Designing a small binder for an Arthrobacter acyltransferase

The surface we are covering lies near the start of the target chain, an acyltransferase from Arthrobacter. It is a largely hydrophobic helix with a few arginines and a loop at either end. Our 66-residue binder lays its first two helices against it.

Target: MAAFLLPPYSMRRVRAMCFRLGGAKIALGSEICGGTRMTGSTVHIGKGSFIGADVLIEANTSAEVRVGENVAIGPRTTILTSTHEIGEHKKRAGNAVARSVSIGDGAWIGANATILPGISIGSGAVVAAGTVVHKDVPGSVVVGGQPVRLIRNLSVTS

Starting binder: DDEFSDDELAEIFMEMMREEVEQGADMEEIIALFKLAYELLKDRVSEEILERMEAFLDFLEERLAQ

Folding the sequences together gives this model.
Amino acid sequence: MAAFLLPPYSMRRVRAMCFRLGGAKIALGSEICGGTRMTGSTVHIGKGSFIGADVLIEANTSAEVRVGENVAIGPRTTILTSTHEIGEHKKRAGNAVARSVSIGDGAWIGANATILPGISIGSGAVVAAGTVVHKDVPGSVVVGGQPVRLIRNLSVTS
Amino acid sequence: DDEFSDDELAEIFMEMMREEVEQGADMEEIIALFKLAYELLKDRVSEEILERMEAFLDFLEERLAQ
């Protein structure tokens, strides 16, 4: 009950420092809302970035997650770096694979998005809420929908 | 990208916590996060910084008791 009454947006800069003290490469001045988890310390978050509530960042020793400067990540978004090769029919989850994820400066990731292993999201890109991103996203575009598609281009100067 | 020693990080963290206390943040949450940071730093910082962190925690717990 008390946890429901404590808003996840309190102590955001302090929380980011705690992740930094735990080993993640979090720039001072970044903000991380409550409920957000990192499964490892190979996470980089650049200056001015805001990580929403209940975000999951999966990182491991073989794959990093790099979030640039001034990135906003909406609540409940999941960033994955682990997967499997598709195996034979008797065990479809085959050999384990780790692939890094990068999110460019100024990108805006909407709420409840899923970023799959190995994805690069370009600078200034916008990922609409609820999008499953299974292809790289160029800079300064809006993508969304199921399956993900280009919605429109954005100006790189404004 | 920025490089700070563990002593410097501890000092920055204590200053951030002083600001949260001044702004009226929840003292139980402050103490919980400070204890987490203390556990992460206690074997990494100088004795001087460790003593300051322990004194800071005493101050926080005394304020909560009021």

Every structure and effect here comes from computation, and none is measured. Mutations always refer to the binder. Each round modifies the current lead, meaning the best design so far, and is compared with it.

Round 1. We begin with F13Y/R44Y. Binder F13 rests on target V14, M17 and C18, while R44 hydrogen-bonds to the backbone of target L21. Predicted binding is far worse than for the starting design. No reliable bound arrangement emerges, so we can only speculate about a buried hydroxyl or a lost hydrogen bond.

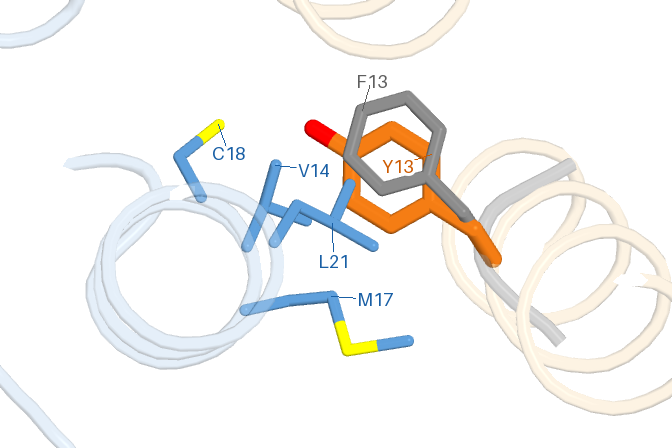
F13Y beside target V14, M17, C18 and L21, with the old side chain gray, the new one orange and target residues blue. Only one of the repeated predictions is pictured each time, with dashes for its possible hydrogen bonds; a bond that most other predictions lack is treated as absent in the text.

Round 2. Next comes A25R/E29V. Binder A25 grazes target M11. E29 lies against that same methionine, hydrogen-bonds to target S10 and forms a salt bridge with target R15. The variant is expected to associate less readily. Valine keeps only the M11 contact and arginine adds little, so the missing polar bonds are a plausible cause.

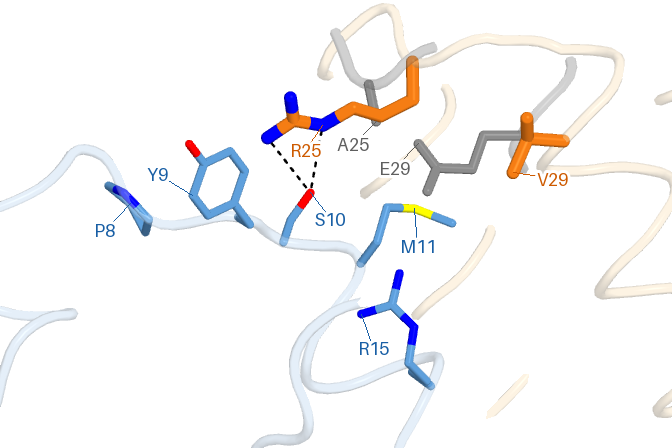
A25R/E29V near target S10, M11 and R15.

Round 3. Consider F4Y/L9Q. Binder F4, in the opening loop, sits on target L28, and L9 meets target M17, R20 and L21. Predicted affinity rises, and this becomes the current lead. Tyrosine stays on L28, while glutamine keeps M17 and L21 and hydrogen-bonds to R20. A polar tip may suit that arginine, though the two mutations share the credit.

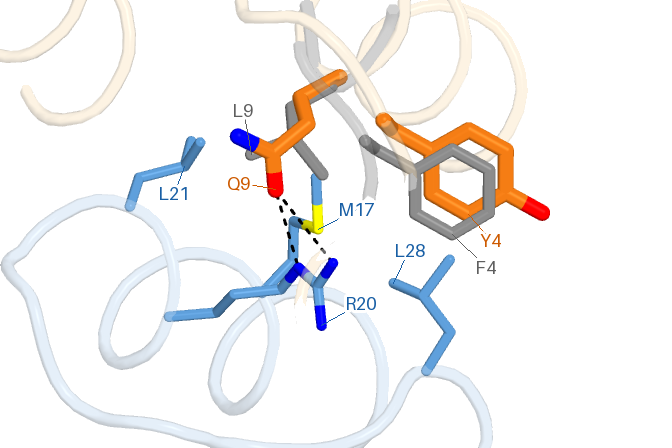
F4Y/L9Q with target M17, R20, L21 and L28.

Round 4. In L40E/R44I, we replace the leucine covering target L21 and G22 and the arginine bonded to L21's backbone. The modelled binder holds the target less firmly. Glutamate keeps leucine's partners, but isoleucine makes no lasting contact, and binder L36 leaves target C18. An isoleucine side chain cannot donate a hydrogen bond, which may explain part of the loss.

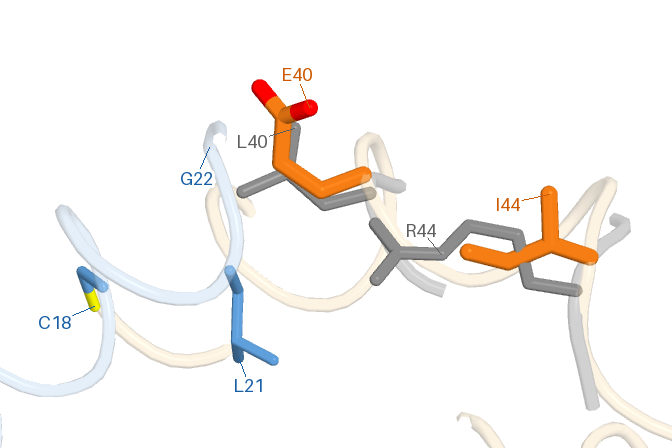
L40E/R44I near target C18, L21 and G22.

Round 5. Now take E20R/Q23Y. Binder E20 lies against target M11 and V14, and Q23 has no regular partner. The predicted hold is much weaker. Arginine reaches further, adding target Y9 and S10 and bonding to Y9's backbone, while the new tyrosine skims Y9. Binder M17 loses target M11. The extra contacts may come at the cost of the original fit.

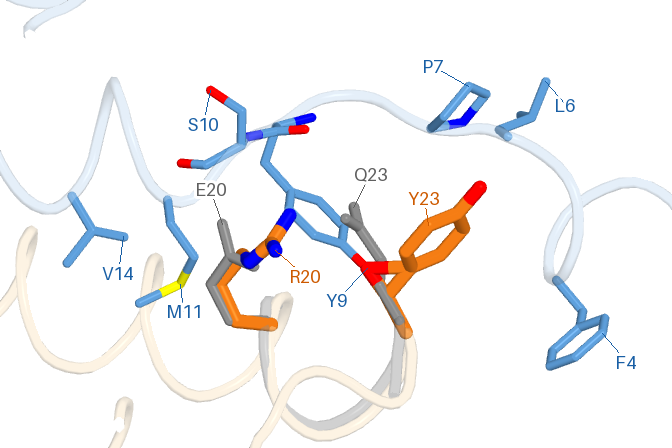
E20R/Q23Y near target Y9, S10, M11 and V14, with the old binder overlaid on the new pose.

Round 6. We turn to A37G/L40H in the second helix. Binder A37 just brushes target L21, and L40 covers L21 and G22. Against the current lead, the computed hold is firmer, so we keep both mutations. Histidine retains leucine's partners, and glycine lightly meets target C18 and L21. Binder D2 gains a backbone hydrogen bond to target R20, while Q9 loses target M17 and F13 loses target V14. These mixed shifts leave the cause unclear.

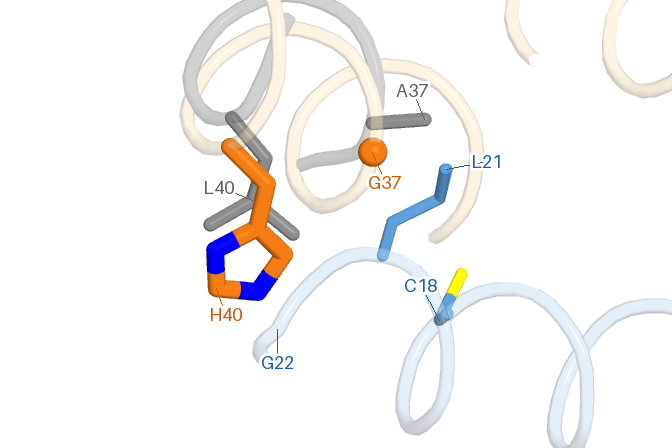
A37G/L40H beside target C18, L21 and G22.

Round 7. Here we have Y4F/Q9E. Binder Y4 rests on target L28, and Q9 touches target L21 and hydrogen-bonds to R20. Predicted binding is about equal, and the current lead stays. Phenylalanine still covers L28. Glutamate trades L21 for target M17, and both it and binder D2 form salt bridges with R20. The tyrosine hydroxyl seems dispensable, and the added charge brings no evident gain.

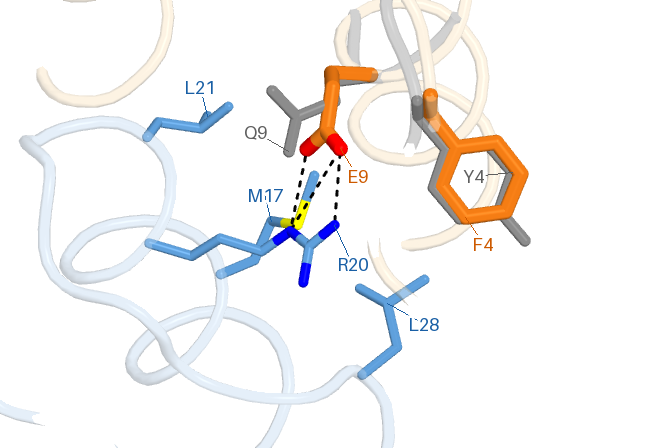
Y4F/Q9E with target M17, R20, L21 and L28.

Round 8. Y4F/E29K changes the ring on target L28 and the glutamate engaging target S10, M11 and R15. We get a variant predicted to associate less readily. The ring stays put, but lysine only skims target P7 and S10, and binder D2 loses its backbone bond to target R20. Since Y4F appeared tolerated in round 7, suspicion falls on the charge reversal.

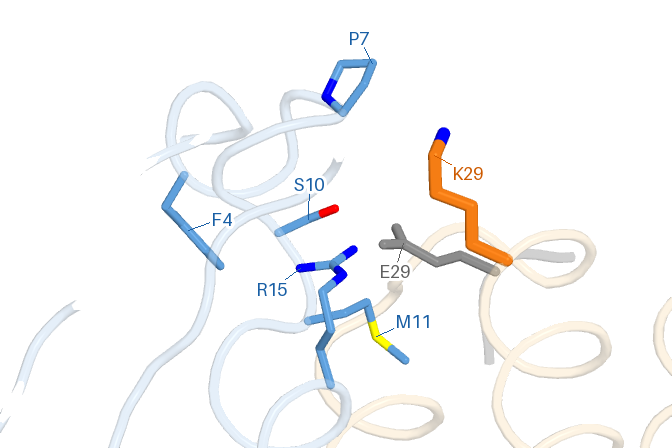
E29K near target P7, S10, M11 and R15.

Round 9. With I12N/E29R, we alter an isoleucine resting on target M17 and the glutamate paired with target R15. Computed affinity sinks far below that of the current lead. Asparagine loses touch with the target, and binder M17 leaves target M11. Arginine meets target P7 and M11 but brings positive charge close to R15. Repulsion and lost hydrophobic contact probably both contribute.

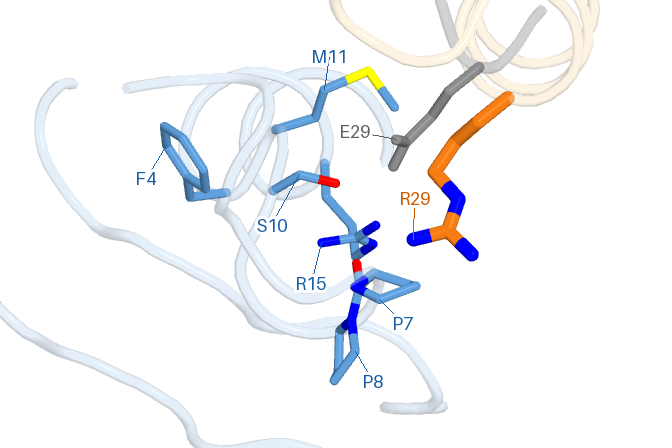
E29R near target P7, M11 and R15.

Round 10. Next is I12W/D26N/L41K. Binder I12 contacts target M17, L41 contacts target L21, and D26 has no stable partner. The binder is predicted to hold far less firmly, and no dependable placement is found. Tryptophan's bulk or lysine's charge could disturb these hydrophobic contacts, but we cannot tell which.

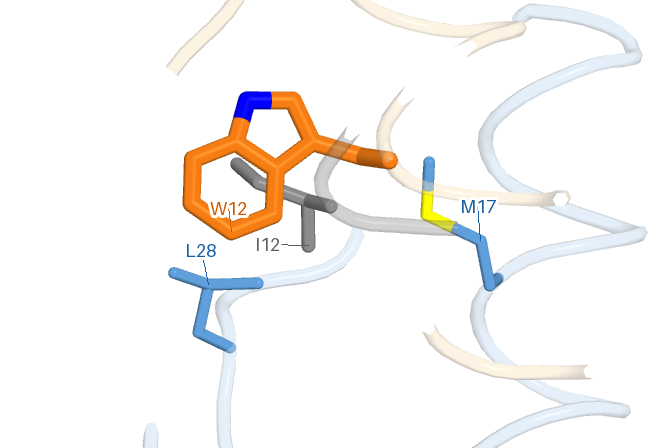
I12W with target M17 and L28.

Round 11. Consider Q9F/E20L/I30M. Binder Q9 engages target R20 and L21, E20 meets target M11 and V14, and I30 also leans on M11. The expected hold is much weaker. The modelled complex is too uncertain to read contacts from, though exchanging two polar residues for hydrophobic ones may be part of the trouble.

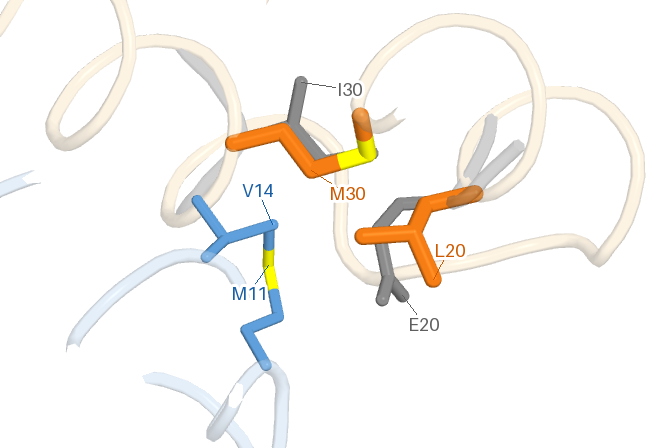
E20L/I30M near target M11 and V14, with the variant overlaid on the earlier design's pose.

Round 12. Now we try F13L/H40L. Binder F13 spans target M17, C18 and L21, and H40 covers L21 and G22. The modelled hold is looser than the current lead's. Leucine at 40 keeps both partners, but leucine at 13 only grazes target V14, M17 and L21. It seems too small to replace the ring, although the reversion at 40 may also matter.

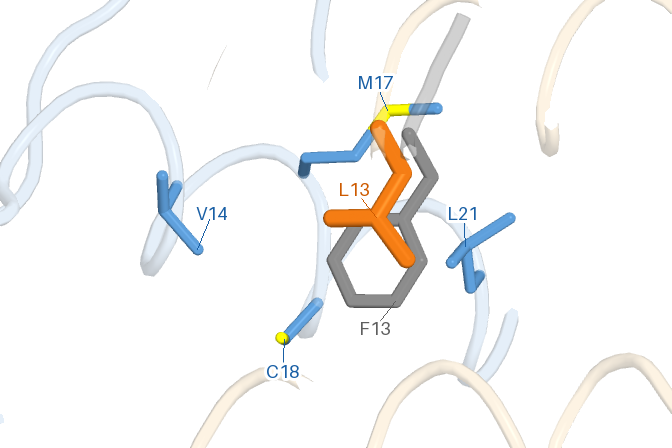
F13L beside target V14, M17, C18 and L21.

Round 13. We move to M17T/E29N/L41F. Binder M17 lies on target M11 and V14, E29 engages target S10, M11 and R15, and L41 meets target L21. Predicted binding is far worse. Threonine scarcely reaches V14, asparagine keeps only M11, and phenylalanine stays on L21. Binder H40 gains a bond to L21's backbone, but this apparently cannot offset the lost packing and salt bridge.

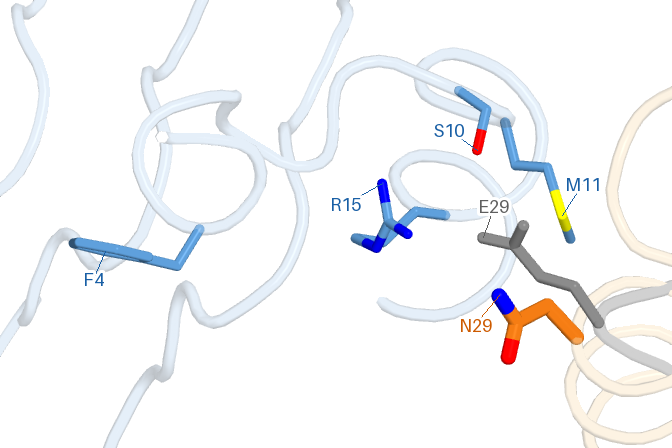
E29N near target S10, M11 and R15.

Round 14. F13L/E29R/L36I changes the ring over target M17, C18 and L21, the partner of target R15, and a leucine on C18. The variant should, by prediction, associate less readily. Isoleucine preserves the C18 contact, but leucine at 13 again makes only glancing contact, and arginine again approaches R15. Poor filling and repulsion are the likely costs.

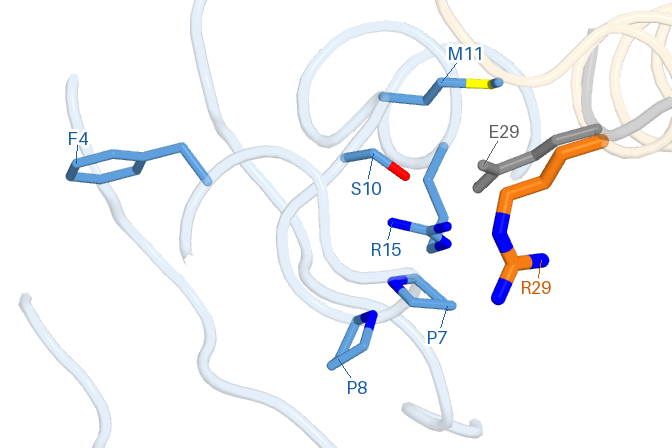
E29R with target S10, M11 and R15.

Round 15. Take E29I/H40S. Binder E29 engages target S10, M11 and R15, and H40 sits over target L21 and G22. Expected affinity falls. Isoleucine retains only M11, and serine only L21. Binder A25 and L33 pick up contacts while binder M17 and L36 lose some, and the extra packing seems no substitute for glutamate's polar bonds.

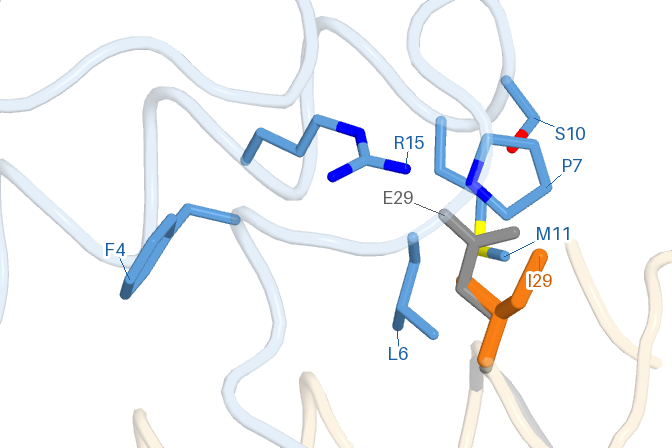
E29I near target S10, M11 and R15.

Round 16. In Q9D/E20I, we replace the glutamine at target R20 and L21 and the glutamate on target M11 and V14. The computed grip is far less firm. Aspartate forms a salt bridge with R20, and isoleucine spreads onto target Y9 and S10. However, binder M17 and I30 lose target M11, and E29 loses its bond to S10. As in round 5, a shift toward Y9 may spoil the fit.

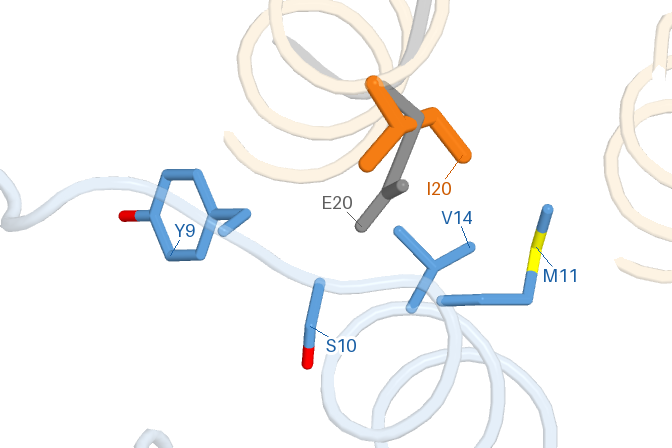
E20I near target Y9, S10, M11 and V14, with the old binder overlaid on the new pose.

Round 17. Next comes E20D/I30V/L36E. Binder E20 touches target M11 and V14, I30 touches M11, and L36 touches target C18. The predicted hold is essentially unchanged, so the current lead remains. Aspartate and valine both keep M11, and glutamate keeps C18. Unlike the other replacements at 20, aspartate preserves the negative charge, which may be why it is tolerated.

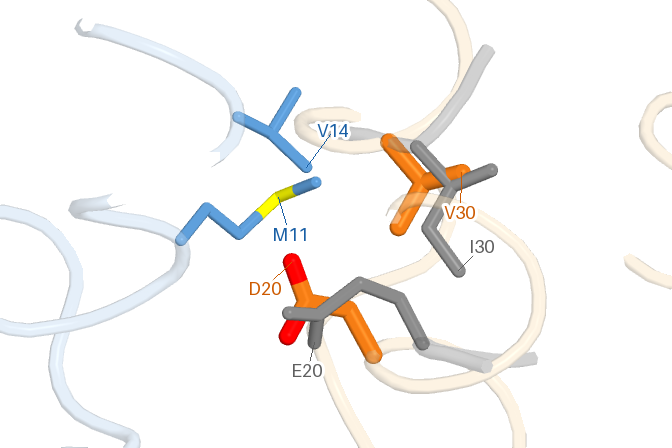
E20D/I30V beside target M11 and V14.

Round 18. Here is M17I/E47P/R52Q. Binder M17 rests on target M11 and V14, while E47 and R52, in the third helix, have no lasting target contacts. The modelled hold is firmer, and we adopt all three mutations. Isoleucine keeps only V14, and the other two still make no regular contact. The contacts do not explain the gain, which might arise within the binder itself.

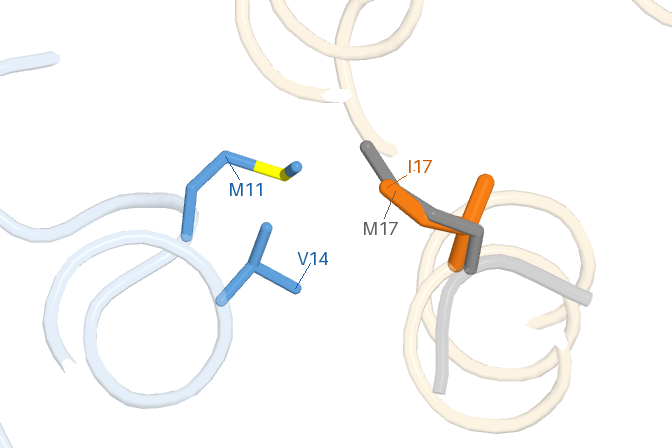
M17I beside target M11 and V14.

The best design overall therefore carries F4Y/L9Q, A37G/L40H and M17I/E47P/R52Q. It is predicted to bind far better than the start, with a confidently modelled interface.

Final binder: DDEYSDDEQAEIFMEMIREEVEQGADMEEIIALFKLGYEHLKDRVSPEILEQMEAFLDFLEERLAQ

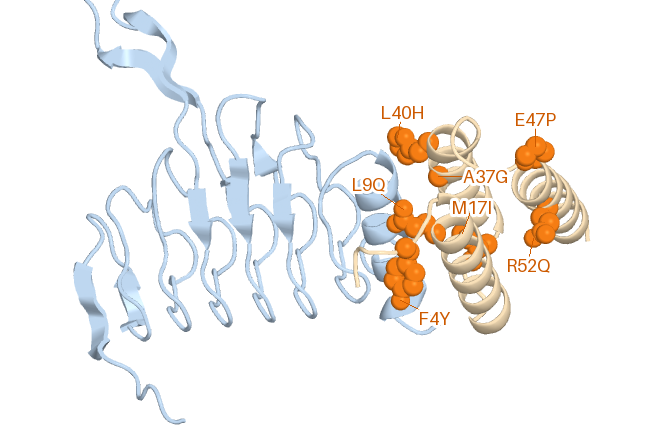
The final complex, with the target pale blue, the binder pale orange and side chains that differ from the start as orange spheres.

So what does this target want? The predictions favor a hydrophobic center over target M11, V14, M17, C18 and L21, supplied by binder F13, M16, I17, I30, L33 and L41. Phenylalanine is preferred at 13, where variants carrying leucine or tyrosine fall behind.

Around that center, they favor specific partners. Binder E29 is the clearest case: it bonds to target S10 and R15, and every variant replacing it is predicted to bind worse. Position 9 suits glutamine or glutamate facing target R20, position 20 an acidic residue, and position 4 an aromatic ring on target L28. At the helix's far end, the favored design has H40, together with G37, by target L21, and R44 bonding to that leucine's backbone.

The predictions argue against positive charge near target R15, arginine or hydrophobic residues at binder position 20, and small polar replacements at binder positions 12 and 17. Because mutations always come in groups, each of these preferences remains an inference.